The binder covered a long, mostly helical surface of an ArsR family transcriptional regulator from Pseudomonadota, where a strip of nonpolar side chains ran between charged and polar ones. An 85-residue minibinder, it laid two helices along this strip. Every structure and outcome described here was computed, and none rests on a binding measurement.

Target sequence: MMRIQETFRALADPTRREILMHLSRREMTIGEVTDKFEITRAAVKKHLNILEEGQLISVHVQGRERINRLEAQGLSAVSDWIGYFDQFWDQRLDALKNAVEDAENAKRKSIKGKV

Starting binder: MSKSRRSPSSRERRRRAVRLAKQASRLIKKYERRAESIAEIKAKIERLKDPKKRKKYMKELAEVVDWLGLIRDLIKIILSALRNQ

In silico complex, binder last:
Amino acid sequence: MMRIQETFRALADPTRREILMHLSRREMTIGEVTDKFEITRAAVKKHLNILEEGQLISVHVQGRERINRLEAQGLSAVSDWIGYFDQFWDQRLDALKNAVEDAENAKRKSIKGKV
Amino acid sequence: MSKSRRSPSSRERRRRAVRLAKQASRLIKKYERRAESIAEIKAKIERLKDPKKRKKYMKELAEVVDWLGLIRDLIKIILSALRNQ
Repeated sequence: MMRIQETFRALADPTRREILMHLSRREMTIGEVTDKFEITRAAVKKHLNILEEGQLISVHVQGRERINRLEAQGLSAVSDWIGYFDQFWDQRLDALKNAVEDAENAKRKSIKGKV
Repeated sequence: MSKSRRSPSSRERRRRAVRLAKQASRLIKKYERRAESIAEIKAKIERLKDPKKRKKYMKELAEVVDWLGLIRDLIKIILSALRNQ
């Protein structure tokens, strides 16, 4: 079973989400990723390890290069989690809409009761 | 080009990609409907005459919008990955 907690822990950091956006466009070496940010290569490696633990990236060896790319399994897990909680957000929006409409309609009923 | 040229693991990866694409498409449609719903709710809140209720509901809406913004960013990562694979 996928440990969704590790995946969302990996996504909590905005830098890691930006790394994923770059990797969504093409696969990259650690050097290529590092060039996109003003942080050290060691800091980028730490981020990439956390993303790999979250199953959001994998590392492939091509010649002497280690290439990072998005991992479909982790992305599928994220998509499933988003889809699972979708009804929660729809329910929250519906509840808010109903509360606002009730506040508006209660005023109309009060006005209607006057002659 | 024959689909039988690919290894069994490539066939499984394609099936996963198809499922992910269907999920992402469904989520994008929901996001578009949510954006319209949010705009409608915001307009209704702005028309409330009670300023305390207006501030309360606007804050509640803003909190939902913040969460949905994060979710939209995640969906955008998924969609971008699908286009480049």

Each variant was made from the current lead, initially the starting binder, and compared with it. Swaps were carried forward only when a variant became the lead. Residues belong to the binder unless marked as the target's.

## Variant 1: R26N, Y57F, L61E

R26N, Y57F and L61E left predicted binding essentially unchanged. In helix 2, Phe57 kept the tyrosine's contacts with target Leu96, Ala99 and Val100 and added target Ala103, while Glu61 gave up most of the leucine's packing against target Leu96. A gain may have offset a loss. Position 26 in helix 1 had no stable contact either way.

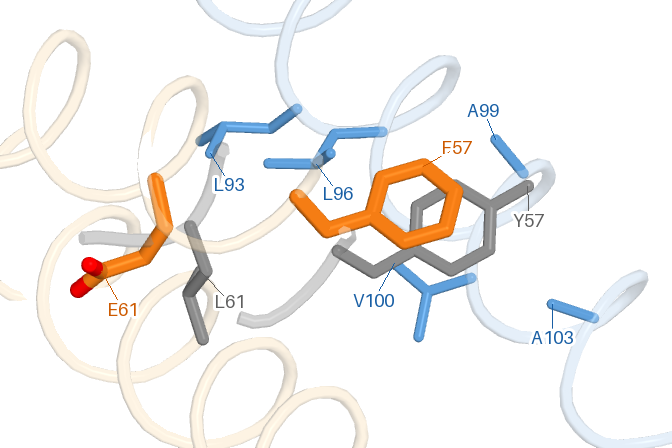
Y57F and L61E beside target Leu96, Ala99, Val100 and Ala103, with old side chains gray, new ones orange and target residues blue. Only one of the repeated predictions is pictured each time, with dashes for its possible hydrogen bonds; only those that persist from model to model count as bonds in the text.

## Variant 2: S2N, Y57L

S2N with Y57L improved predicted binding and became the current lead. Position 2, in a loop, formed no lasting contact before or after. Leu57 still rested on target Ala99 and Val100 but lost target Leu96, and Lys44 shifted its packing from target Glu101 to Val100. An aromatic ring seemed unnecessary at 57, though the contacts did not explain the gain.

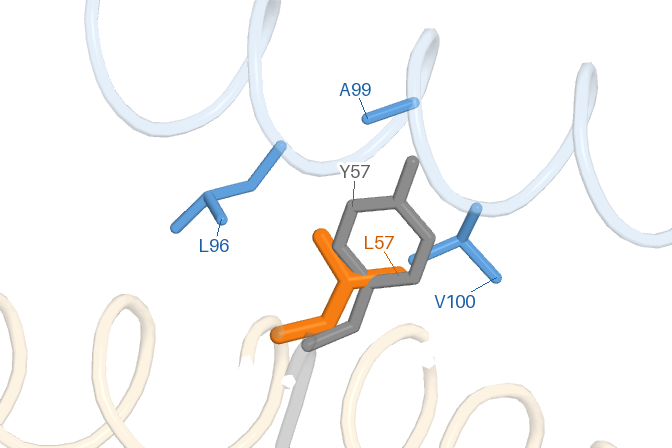
Y57L with target Leu96, Ala99 and Val100.

## Variant 3: A81V

A81V reduced predicted binding. Near the end of helix 2, Ala81 had grazed target Ser24, Leu70 and Leu75; valine grazed only the last. Nearby, Ser80 lost its hydrogen bond to target Ser24, and Leu74 and Ile77 each lost some packing. The branched side chain may have nudged the helix out of place.

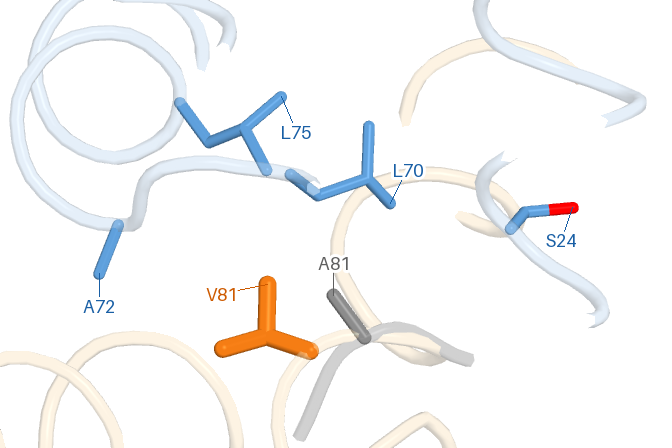
A81V with target Ser24, Leu70 and Leu75.

## Variant 4: I45A, L74N

I45A and L74N were expected to hurt greatly. Leu74 in helix 2 had nestled among target Leu11, Val78 and Ile82, a nonpolar patch that the polar asparagine only skimmed. In helix 1, the short Ala45 hardly reached target Val100, where isoleucine had packed. Either loss of hydrophobic contact could have been responsible.

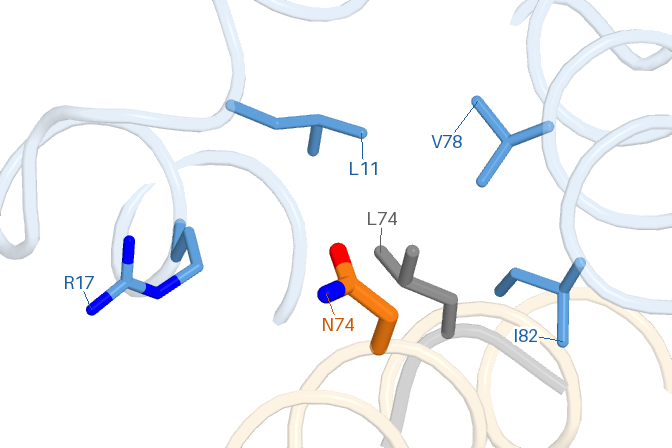
L74N with target Leu11, Arg17, Val78 and Ile82.

## Variant 5: K44Q, W67L

Predicted binding was sharply reduced by K44Q and W67L. Gln44 in helix 1 stayed against target Val100 but, being neutral, lost the salt bridge to target Glu101. Leu67 in helix 2 still met target Trp89, although leucine offers less surface than tryptophan. The effects of charge and size could not be separated.

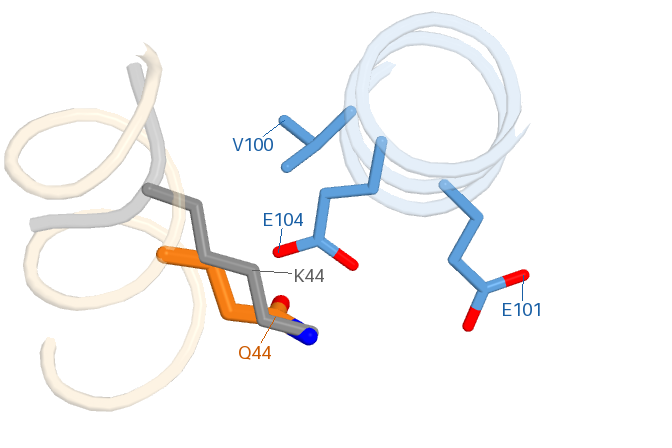
K44Q with target Val100, Glu101 and Glu104.

## Variant 6: K49E, A81T

Together, K49E and A81T reduced predicted binding. In the loop between the helices, Glu49 replaced a like-charge pairing with a salt bridge to target Lys107. Thr81 pressed on target Leu70 and Leu75, which alanine had only brushed. Both changes looked favorable, so the contacts gave no explanation, but threonine shares the branched shape of the valine tried earlier.

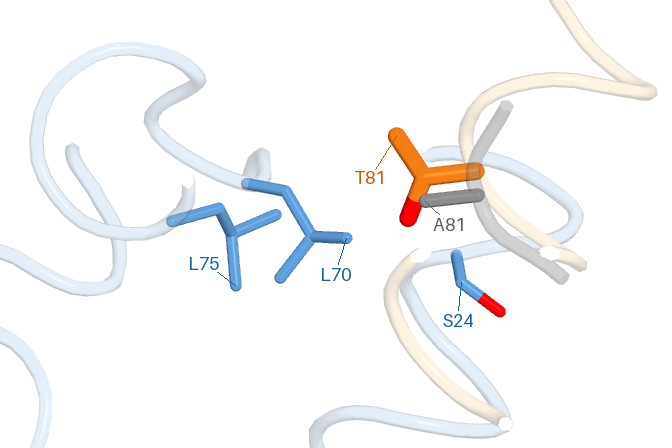
A81T with target Ser24, Leu70 and Leu75.

## Variant 7: I71T

The single swap I71T greatly reduced predicted binding. In the middle of helix 2, Ile71 had spanned target Ile82 and Trp89; the smaller, more polar threonine reached only the former. A new salt bridge from Glu63 to target Arg92 did not compensate, suggesting that nonpolar bulk mattered here.

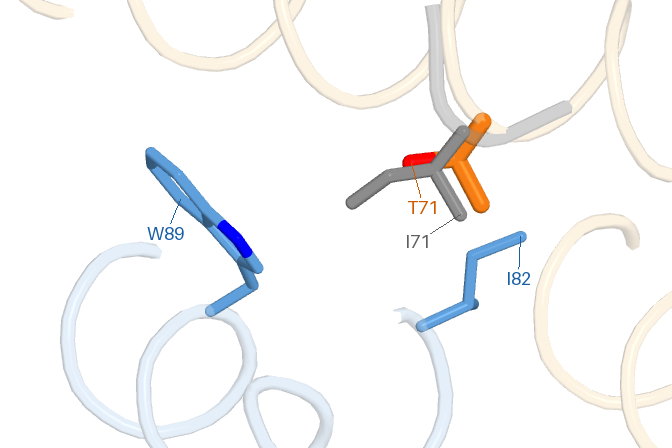
I71T with target Ile82 and Trp89.

## Variant 8: L20A, L61R, L68Q

L20A, L61R and L68Q were expected to hurt badly. Ala20 in helix 1 lost the leucine's contact with target Ser76, and Gln68 in helix 2 kept little of the packing against target Trp89. Arg61 still lay on target Leu96. Polar contacts elsewhere were both gained and lost. Poorer packing was a plausible cause, though no swap was isolated.

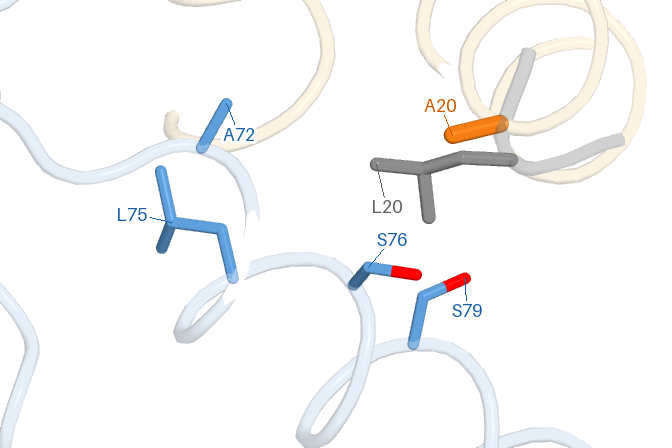
L20A with target Leu75, Ser76 and Ser79.

## Variant 9: R5Y, K49R, I77K

With R5Y, K49R and I77K, predicted binding was greatly reduced, and the binder could not be placed reliably on the target. Of the two loop residues, Arg5 had made no stable contact and Lys49 had leaned on target Lys107. Ile77 in helix 2 had covered target Leu20 and Met21. A charge would probably suit that nonpolar patch poorly, but there were no dependable new contacts to confirm this.

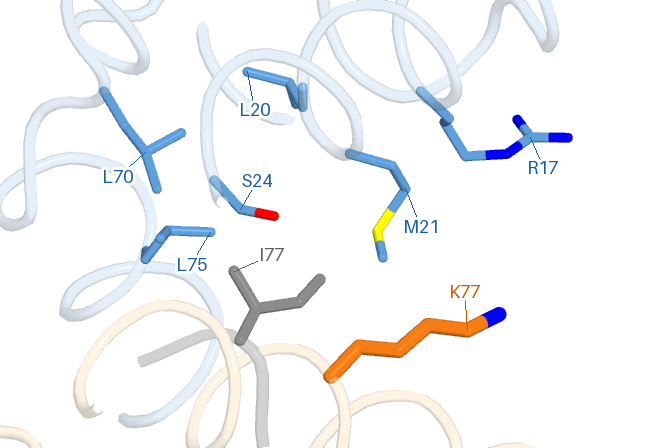
I77K with target Arg17, Leu20 and Met21.

## Variant 10: L27R, E63Q, S80Q

The combination of L27R, E63Q and S80Q reduced predicted binding. In helix 1, Arg27 traded packing on target Ile82 for hydrogen bonds to target Ser79 and a salt bridge to target Asp86. In helix 2, Gln80 touched target Ser24 without the serine's hydrogen bond, and Gln63 made faint new contact with target Arg92. The added polar bonds apparently did not cover the losses.

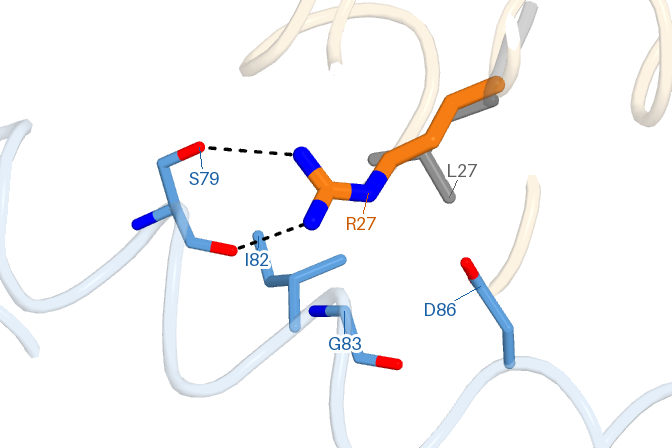
L27R with target Ser79, Ile82 and Asp86.

## Variant 11: R16N

After R16N, predicted binding was about unchanged, and the lead stayed. Arg16 in helix 1 had only brushed target Gln73, and asparagine made no persistent contact. This edge position appeared to contribute little.

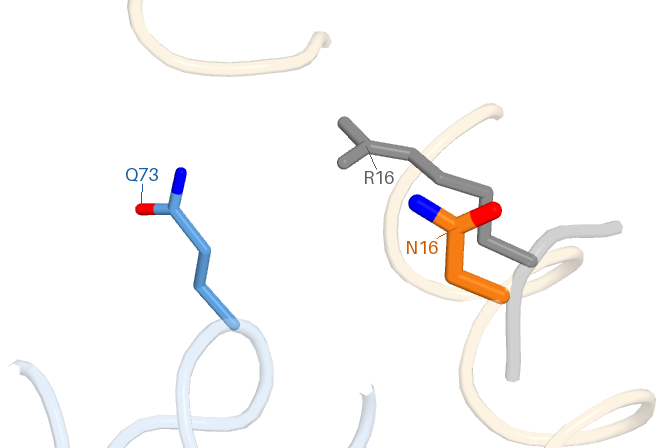
R16N with target Gln73.

## Variant 12: L48M, L68M, N84E

L48M, L68M and N84E strongly reduced predicted binding. Leu48 in the connecting loop had rested on target Ala103 and Glu104, whereas methionine just grazed the alanine. Met68 lost target Trp89. At the end of helix 2, Asn84 had hydrogen-bonded to the backbone of target Ser24 and packed against target Arg25; glutamate scarcely met either, despite the arginine's opposite charge. All three sites loosened, so any could have contributed.

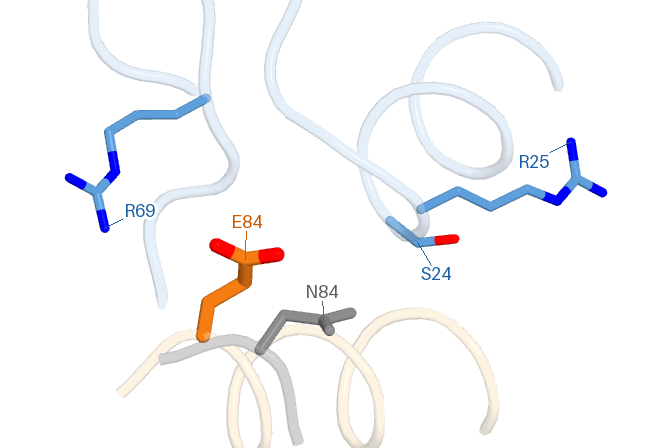
N84E with target Ser24, Arg25 and Arg69.

## Variant 13: L27D, I75P

L27D and I75P were expected to hurt severely. Both original side chains had packed against target Ile82, and neither replacement did. Asp27 also put a negative charge near target Asp86, while proline, which lacks a backbone amide hydrogen, may have distorted helix 2.

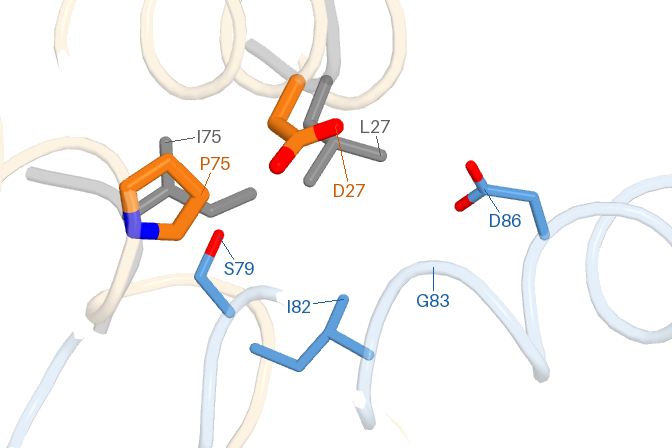
L27D and I75P with target Ser79, Ile82 and Asp86.

## Variant 14: L27H

L27H improved predicted binding and was carried into the current lead. Histidine kept the leucine's packing on target Ile82 and also lay against target Ser79, hydrogen-bonding to its side chain and backbone. Gln23 gave up contacts with that serine, and Lys44 lost its salt bridge, while Arg34 gained packing. Unlike arginine or aspartate, histidine added polar bonds while preserving the nonpolar contact, which probably explained its advantage.

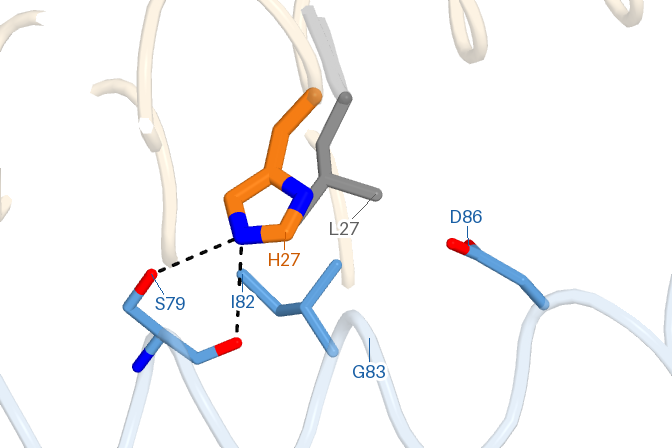
L27H with target Ser79, Ile82 and Asp86.

## Variant 15: A81T

On its own, A81T greatly reduced predicted binding. Ala81 now packed on target Leu75, and threonine added target Leu70. However, the binder's Leu20, Leu57 and Leu70 lost contacts with target Leu75, Ala99 and Trp81, respectively. As with valine, extra bulk at 81 seemed to disturb the fit elsewhere.

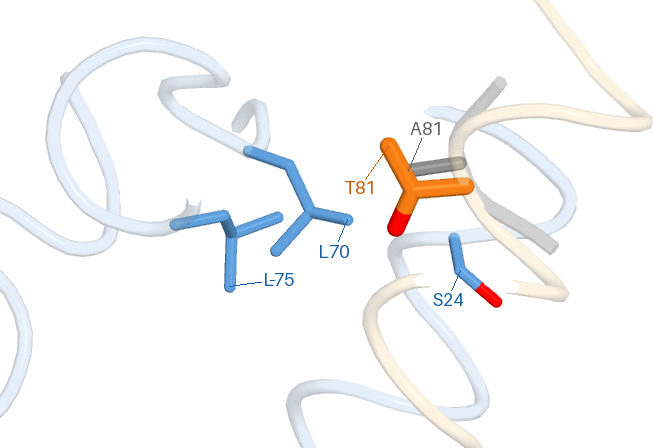
A81T with target Ser24, Leu70 and Leu75.

## Variant 16: S80M

Predicted binding was reduced by S80M. Methionine kept the contact with target Met21 and reached target Arg25, but lost the hydrogen bond to target Ser24, as glutamine had. The small hydroxyl appeared more useful than added packing.

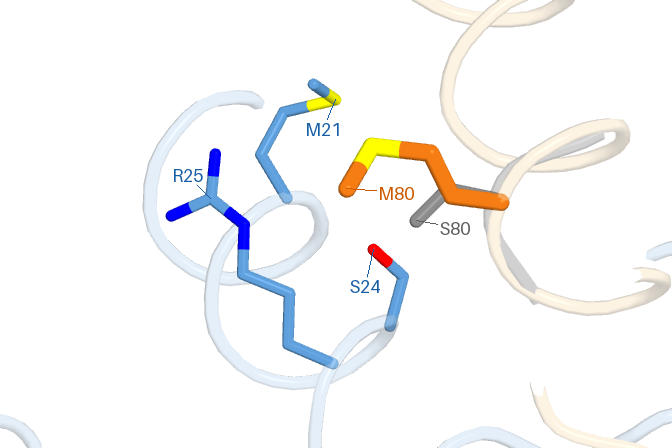
S80M with target Met21, Ser24 and Arg25.

## Variant 17: S37R, L70M, N84H

S37R, L70M and N84H were together expected to help, and this variant became the current lead. Ser37 in helix 1 had hardly reached target Leu93; the longer arginine lay against it and formed a salt bridge with target Asp94. In helix 2, Met70 retained contact with target Arg17 and Trp81, and His84 with target Arg25. Lys44 regained its salt bridge. Arg37 showed the clearest change, but its share of the gain was not isolated.

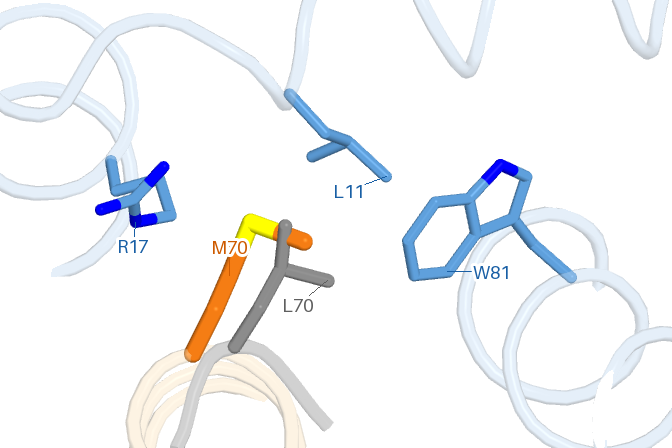
L70M with target Leu11, Arg17 and Trp81.

## Variant 18: M70T, S80W, H84E

M70T, S80W and H84E sharply reduced predicted binding. The short Thr70 lost target Trp81 and only skimmed target Arg17. Trp80 leaned on target Ser24 without the hydrogen bond, and Glu84 lost the histidine's contact with target Arg25. Ile71 and Leu74 also shed contacts, suggesting that this stretch of helix 2 had loosened.

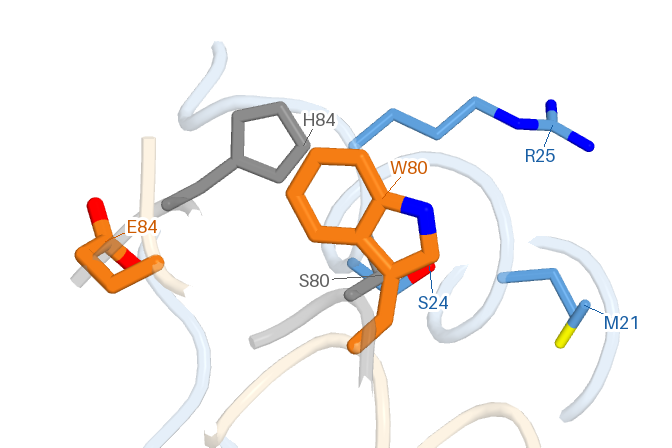
S80W and H84E with target Met21, Ser24 and Arg25.

## The resulting design

Variant 17 was the best overall. It carried S2N, L27H, S37R, Y57L, L70M and N84H, and its predicted binding was greatly improved over the start, with a confidently modelled interface.

Final binder: MNKSRRSPSSRERRRRAVRLAKQASRHIKKYERRAERIAEIKAKIERLKDPKKRKKLMKELAEVVDWLGMIRDLIKIILSALRHQ

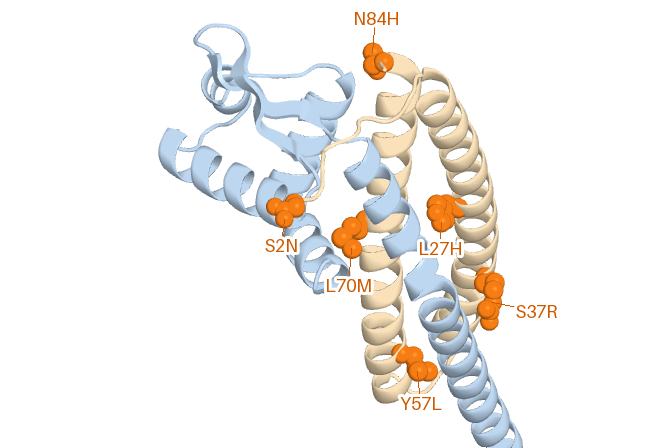
The whole final complex, with the target pale blue, the binder pale orange and side chains that differ from the start as orange spheres.

## What this target wants

The predictions favored a continuous nonpolar face on helix 2: Ile71 and Leu74 around target Ile82, Ile77 on target Leu20 and Met21, Trp67 on target Trp89, and leucine or methionine at 70. Variants that put polar residues at 70, 71, 74 or 77, or replaced Trp67 or Leu68, fared much worse, although only Ile71 was tested alone. Near the helix end, small side chains were preferred, with serine at 80 to bond to target Ser24 and alanine at 81.

On helix 1, the predictions favored side chains that combined packing with a polar bond. His27 on target Ser79 and Ile82 was the clearest case, and Lys30, Arg34, Arg37 and Lys44 followed the pattern along the acidic edge formed by target Asp86, Asp90, Asp94 and Glu101. Position 16 tolerated change, and 57 accepted aromatic or aliphatic side chains. The predictions argued against branching at 81 and bulk at 80 and, less certainly because the swaps came in combination, against charge at 27, glutamate at 84 and proline within helix 2.